# Reshaping a minibinder's interface with a sigma factor domain

The target is RNA polymerase sigma factor 70 region 4 type 2 domain-containing protein.

Target sequence: MKRKSTAKAILSNLHVLRERRYVGDLGASDTLIDFERALALAKLTKRQSEAIRLHYYDGYKQAKVAEIMKIAQQNVGALLERATDEIDEVYEMWAWLDGELTPADFVDEIETEENLCA

Starting binder sequence: QSEEERRRNQKLLRIVIPKSEEVDRIEASGDRSPRARRRVARLRAEMREIMEGNPEVWRLLMAYRREVAAAQ

The two are predicted to dock like this:
């Protein structure tokens, strides 16, 4: 069974979430607020933050990220995996403390709606 | 990690553990009264504040809880 990453789900749908927030979707707004807080608490290294920015925000494939950062592609994968693991730990802590649905559950609903509209 | 950071995390862990265990006891008791719910909410808020400020304490708490479970 494949384990779901909250950070990867949100990052992979970042532009959809931003668009839905812009048009007044309160769930998307709450998801992004929580994600921004989780990102702050994760205290990513400069290199982790750069890899996240290039791959998820700017849309470069990992090979291109490796080229830009002048490192091996497998090191980009490791940076991204460690970064998303750090963010996921914040969500795991919150889930334990609250016992509530995580923002990942909400993002899954957005992904489903987008797929249906395609 | 400095020795000062390690000592601080240990102090915070000693504060968080009994709060975590009290939540466990209330939930296991089945007490769903408004008083019990407010107590759990207060304990969780206190733990959240500590662990958001000191993420290593969360990792230590989980390790402690696994250790306790294994000893039973």
């Amino acid at each position: 069974m494949k384990r779901k990453s909250t950070a990867k789900a949100i990052l992979s749908n970042l532009h959809v979430l931003r668009e839905r927030r812009y048009v007044g979707d309160l769930g998307a707004s709450d998801t992004l607020i929580d994600f921004e807080r989780a990102l702050a608490l994760a205290k990513l290294t400069k290199r982790q933050s750069e890899a996240i920015r290039l791959h998820y925000y700017d849309g470069y494939k990992q090979a291109k990220v490796a080229e830009i950062m002048k490192i091996a592609q497998q090191n980009v994968g490791a940076l991204l995996e460690r970064a998303t693991d750090e963010i996921d730990e914040v969500y795991e802590m919150w889930a334990w403390l609250d016992g509530e649905l995580t923002p990942a559950d909400f993002v899954d609903e957005i992904e489903t709606e987008e797929n249906l509209c395609a | 990690q400095s020795e000062e950071e390690r000592r601080r995390n240990q102090k915070l862990l000693r504060i968080v553990i009994p709060k975590s265990e009290e939540v466990d006891r209330i939930e296991a008791s089945g007490d769903r009264s408004p008083r019990a719910r407010r107590r759990v909410a207060r304990l969780r808020a206190e733990m959240r504040e500590i662990m958001e400020g000191n993420p290593e304490v969360w990792r230590l708490l989980m390790a402690y809880r696994r250790e306790v479970a294994a000893a039973q």

All structures here, and the effect of every mutation, are computed predictions rather than measurements.

## Around the target's L97 and D98

Problem 1. The starting binder is the first working design. What does R48→E, in its second helix, do?

Solution. The variant is predicted to bind far more weakly and is set aside. The binder's R48 lies against the target's L97 and forms a salt bridge with D98, whereas the variant has no reliable placement. Glutamate probably turns attraction to D98 into repulsion.

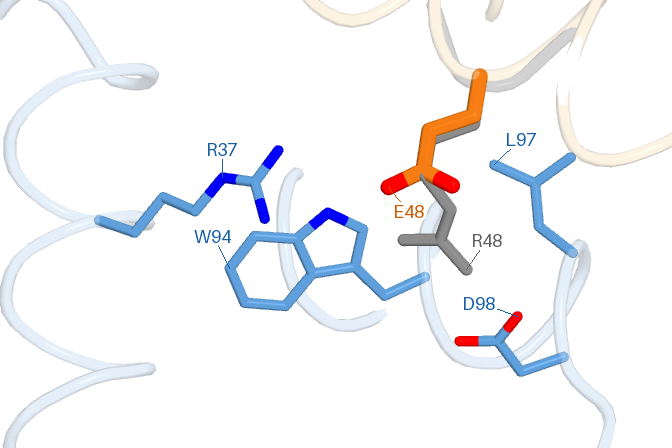
R48→E laid onto the earlier pose, with the old side chain gray, the new one orange, and target residues R37, W94, L97 and D98 blue. Throughout, dashed lines are the polar contacts of just the one model drawn; only those that persist from model to model count as bonds in the text.

Problem 2. How does the binder fare with R48→K + R59→M + L61→A, across helices 2 and 3?

Solution. It is predicted to bind far worse, so the mutations are dropped. The pose becomes uncertain. Lysine keeps the charge that faced the target's D98 but has less reach, methionine cannot reproduce R59's salt bridges to target E86 and E89, and alanine removes most of the side chain touching target W96. Any of these could contribute.

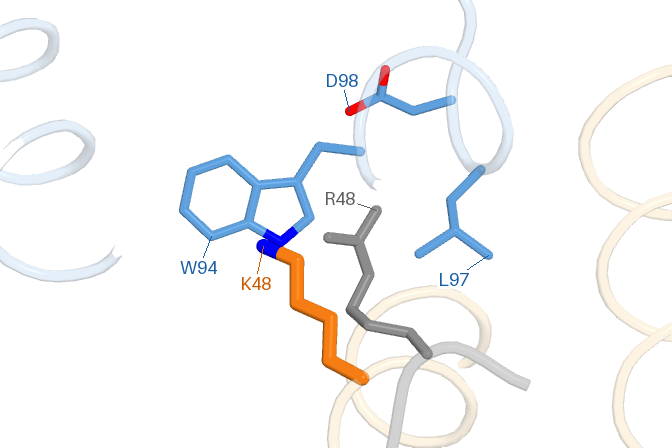
R48→K with target residues W94, L97 and D98.

Problem 3. What follows from M51→V in binder helix 2?

Solution. Predicted binding is weaker, and methionine stays. M51 rests on the target's L97, while the valine variant cannot be placed with confidence. Valine is also hydrophobic, but it is short and branches near the backbone, so it may not reach the target.

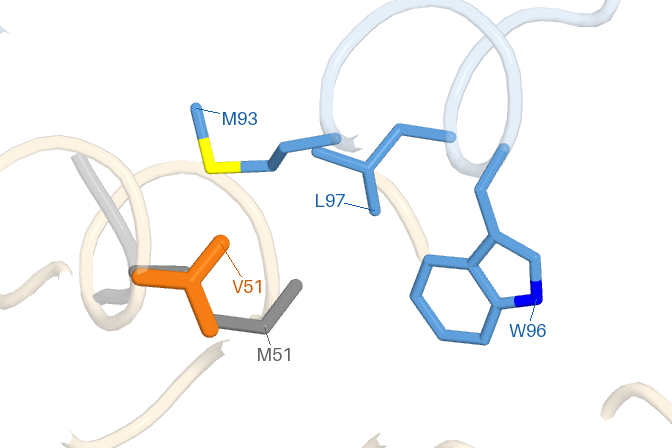
M51→V with target residues M93, W96 and L97.

## The face around the target's M93 and W96

Problem 4. Does W58→Y, in binder helix 3, make a difference?

Solution. The variant is predicted to bind more tightly and becomes the working design. Tyrosine keeps tryptophan's contacts with the target's E92, M93 and W96 and adds E89. The binder's M51 now also reaches target M93 and W96, although its R44 loses a hydrogen bond to the backbone of target L97 and its M47 leaves that residue. The smaller ring may let neighboring side chains settle better.

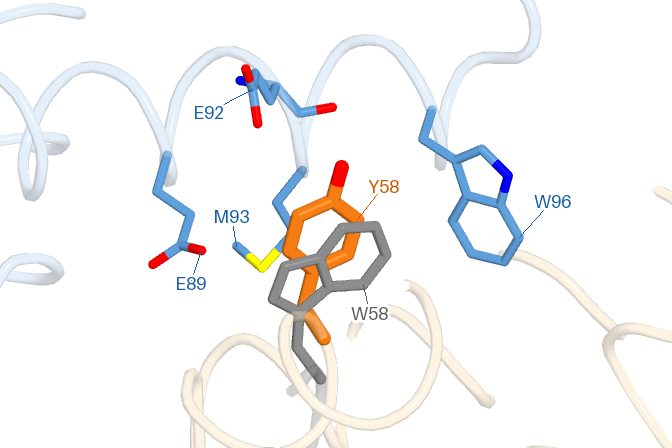
W58→Y with target residues E89, E92, M93 and W96.

Problem 5. With Y58 in place, what comes of R44→E + R59→A + L61→F in the binder?

Solution. Much weaker binding is predicted, and none of these is kept. No dependable pose emerges. Glutamate puts negative charge where R44 grazed the target's W96 to G99, including acidic D98. Alanine gives up the salt bridges to target E86 and E89, and phenylalanine adds bulk where leucine met target W96. This step cannot separate their effects.

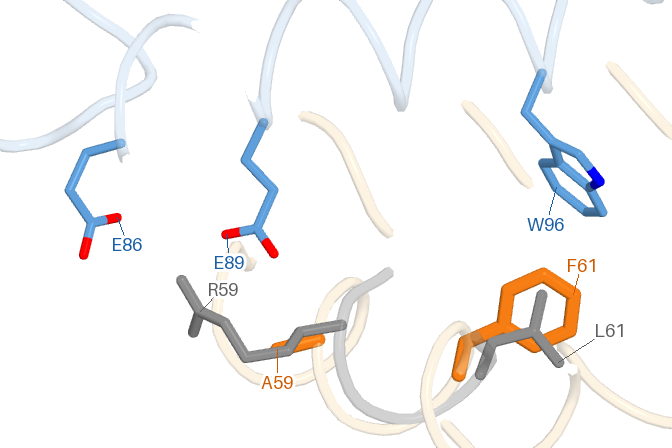
R59→A + L61→F laid onto the earlier pose, with target residues E86, E89 and W96.

Problem 6. What is the effect of M62→L in binder helix 3?

Solution. This binder is predicted to bind far worse, so M62 remains. Methionine lies against the target's W96, but leucine makes no lasting contact with the target. Its branched shape may fit poorly where a flexible, unbranched chain can adapt.

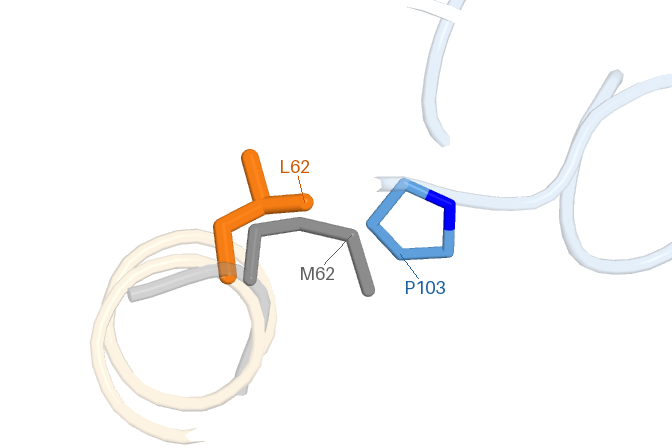
M62→L with the old binder laid onto the new pose and target residue P103 drawn.

Problem 7. How does the binder respond to E52→A + Y58→F + L61→N, in helices 2 and 3?

Solution. It is predicted to bind much more weakly, and the working design stands. Alanine loses E52's salt bridge to target R37, hydrogen bond to W94 and packing against L41. The binder shifts: F58 moves to target L41, V90, M93, W94 and L97, position 61 trades target W96 for M93, and R59 parts from target E86. New contacts elsewhere, such as binder V23 on target W96, apparently do not compensate.

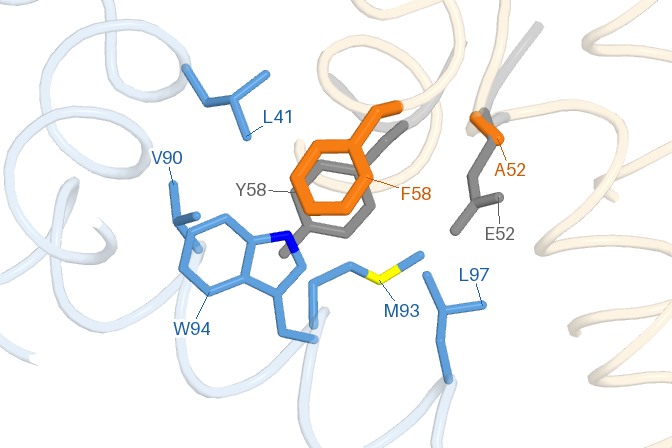
Y58→F + E52→A with the old binder laid onto the new pose, beside target L41, V90, M93, W94 and L97.

Problem 8. What happens with the binder mutation Y58→D alone?

Solution. Predicted binding is far worse, and tyrosine is retained. Its ring covered the target's E89, E92, M93 and W96, while the aspartate variant finds no convincing pose. Lost packing and a negative charge beside those glutamates are the likely causes.

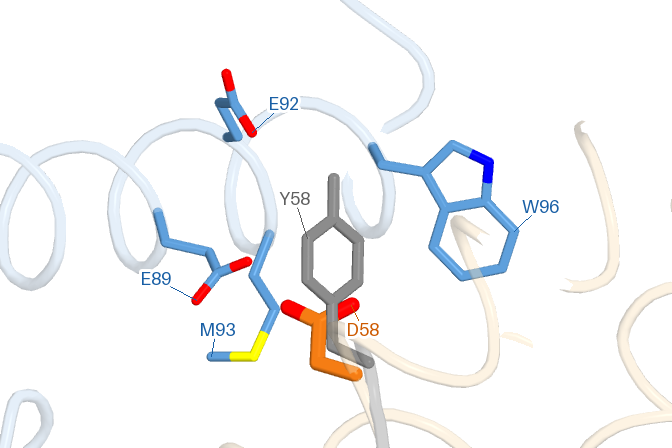
Y58→D laid onto the earlier pose, with target residues E89, E92, M93 and W96.

Problem 9. How does the binder with R48→H + Y58→L + R65→L compare with the working design?

Solution. It is predicted to bind far more weakly and is discarded. Its placement is unclear, so only the old contacts offer clues. Histidine is unlikely to sustain the salt bridge to target D98, L58 lacks tyrosine's broad ring, and L65 replaces a long helix 3 side chain that lay on target W96. No single mutation can be blamed.

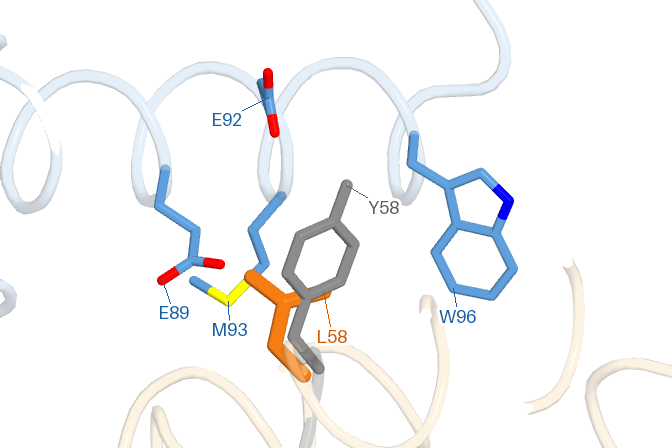
Y58→L laid onto the earlier pose, with target residues E89, E92, M93 and W96.

Problem 10. What about S20→I + M51→V + Y58→I, in binder helices 1, 2 and 3?

Solution. The combination is predicted to bind much worse and is not kept. Binder S20, M51 and Y58 all touched the target's W96, and the variant has no trustworthy pose. Each new side chain branches near the backbone, which may hinder packing around that ring. M51→V was already unfavorable alone in step 3, but its share here is unknown.

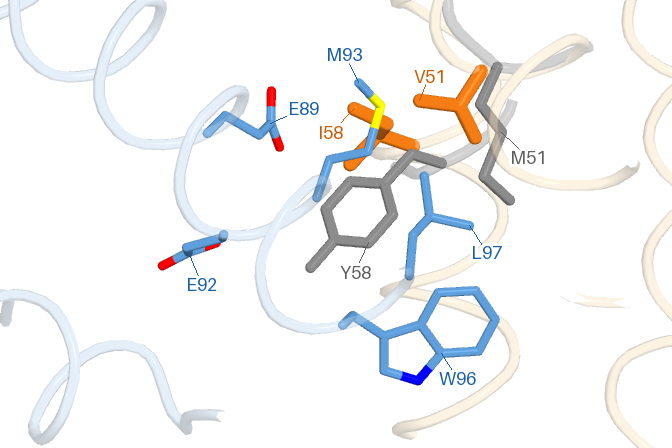
Y58→I + M51→V laid onto the earlier pose, with target residues E89, E92, M93, W96 and L97.

## Polar and charged side chains along the interface

Problem 11. Where does R48→N + E52→I + Y58→F leave the binder?

Solution. It is predicted to bind about as well as the working design, which is retained. N48 replaces the salt bridge to target D98 with a hydrogen bond, and I52 keeps none of glutamate's contacts. As in step 7, the binder shifts and F58 settles on target L41, V90, M93, W94 and L97. Binder V23 and R44 gain contacts with target W96 as M51 leaves it. This alternative arrangement seems to offset the losses.

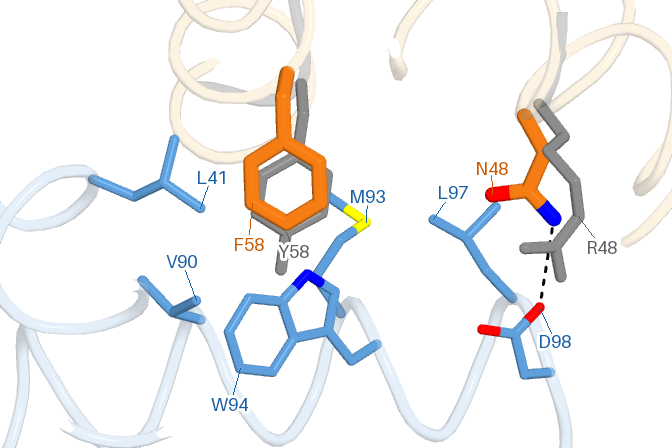
Y58→F + R48→N with the old binder laid onto the new pose, beside target L41, V90, M93, W94, L97 and D98.

Problem 12. What does R44→E, in binder helix 2, do by itself?

Solution. Far weaker binding is predicted, so arginine stays. R44 only skims the target's W96, L97, D98 and G99, and E44 skims just L97. So small a change in contact does not explain the result. Repulsion from target D98 is plausible, since charges interact without touching.

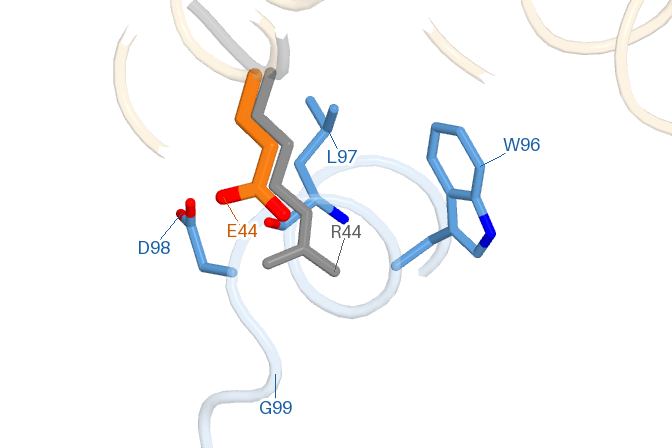
R44→E with target residues W96, L97, D98 and G99.

Problem 13. How does Y58→R affect the binder?

Solution. The variant is predicted to bind worse and is dropped. Arginine hydrogen bonds to the backbone of target L41 and lies against V90 and M93, giving up tyrosine's packing on E89, E92 and W96. Binder R44, P55 and M62 gain contacts, while M51 loses target L97. The gains apparently do not make up for the ring.

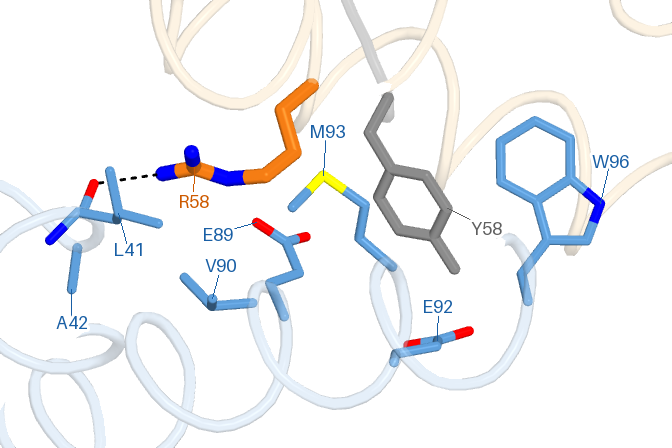
Y58→R with target residues L41, A42, E89, V90, E92, M93 and W96.

Problem 14. What results from M62→Q in binder helix 3?

Solution. Predicted binding is essentially unchanged, and the working design keeps M62. Glutamine only brushes the target's W96, where methionine packed against it. Together with step 6, this suggests that a flexible, unbranched shape matters more here than hydrophobicity or close contact with W96.

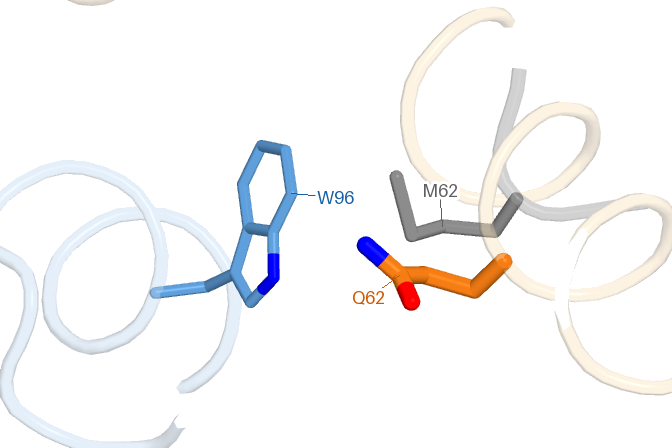
M62→Q with target residue W96.

## Where binder helices 2 and 3 meet

Problem 15. What does P55→M, early in binder helix 3, bring?

Solution. The variant is predicted to bind better and becomes the working design. Proline hardly reached the target's L41 and K43, whereas methionine lies on E89, V90 and M93. Binder R44 and M47 regain their contacts with target L97, though Y58 loses packing on target E89 and W96, and R59 its salt bridge to target E86. Covering the hydrophobic surface at V90 and M93 probably outweighs those losses.

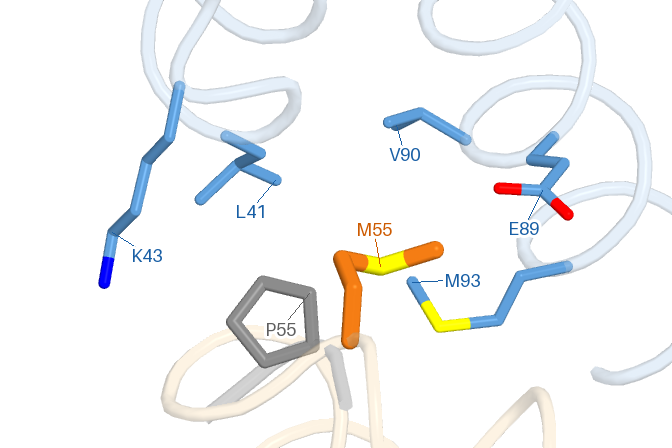
P55→M with target residues L41, K43, E89, V90 and M93.

Problem 16. With M55 and Y58 in the binder, how does R14→A + E27→L + M51→F fare?

Solution. Tighter binding is predicted, and all three mutations are carried forward. F51 meets the same target residues as methionine did, M93, W96 and L97, and its ring may fill that space more fully. Binder positions 14 and 27, in helix 1, have no persistent target contact before or after, but could influence the binder's fold. The gain cannot be assigned to F51 alone.

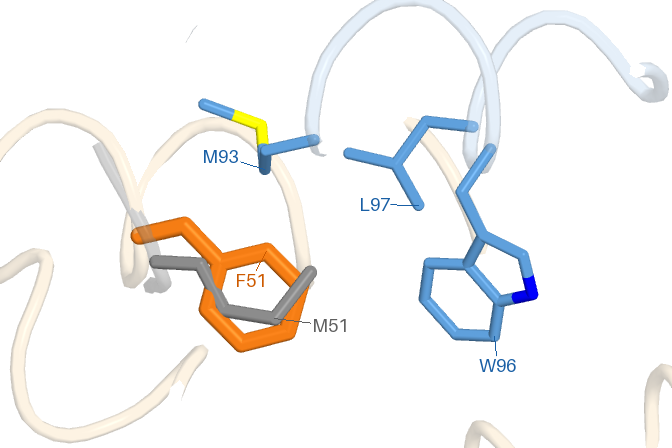
M51→F with target residues M93, W96 and L97.

Problem 17. What is the outcome of E52→Q in binder helix 2?

Solution. The variant is predicted to bind far more weakly, so E52 is kept. Glutamine still touches the target's L41 but loses the salt bridge to R37 and the hydrogen bond to W94. Because the side chains are nearly the same size, the charged group appears to matter in this pose. Step 11 tolerated its loss, but with other mutations and a shifted binder.

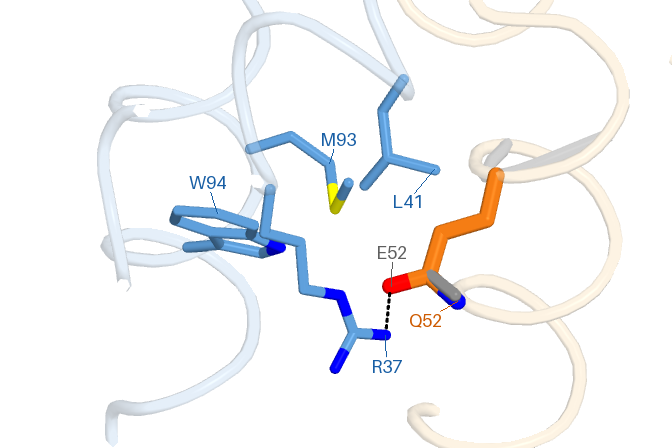
E52→Q with the old binder laid onto the new pose, beside target R37, L41, M93 and W94.

## The whole interface

The best design comes from step 16 and carries R14→A + E27→L + M51→F + P55→M + W58→Y. It is predicted to bind far better than the starting binder, with a confidently modelled interface.

Final sequence: QSEEERRRNQKLLAIVIPKSEEVDRILASGDRSPRARRRVARLRAEMREIFEGNMEVYRLLMAYRREVAAAQ

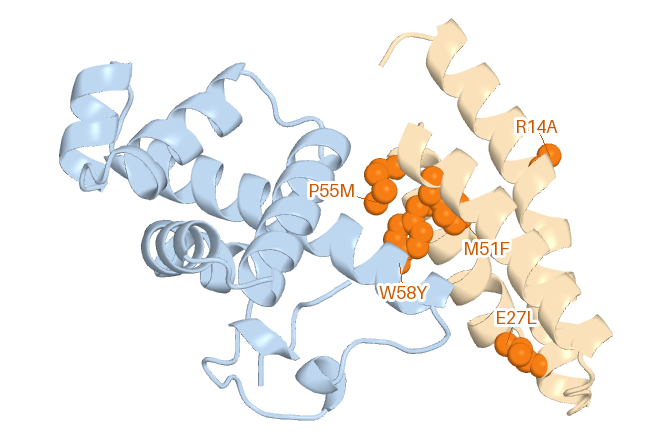
The final complex, with the target pale blue, the binder pale orange, and side chains that differ from the start as orange spheres.

The predictions favor a binder that covers the target's hydrophobic V90, M93, W96 and L97. Phenylalanine or methionine suits binder position 51, methionine suits 55, and tyrosine suits 58. Binder M47, L61, M62 and R65 gather around target W96, with unbranched methionine or glutamine serving at 62.

Around that patch, they favor complementary charges: binder E52 facing target R37, R48 facing target D98, and R44 near the same acidic edge. Binder R59 pairs with target E89, though no step tests it alone.

They disfavor acidic residues at binder positions 44, 48 and 58, arginine at 58, and valine at 51. Even the conservative-looking M62→L and E52→Q are predicted to weaken binding greatly.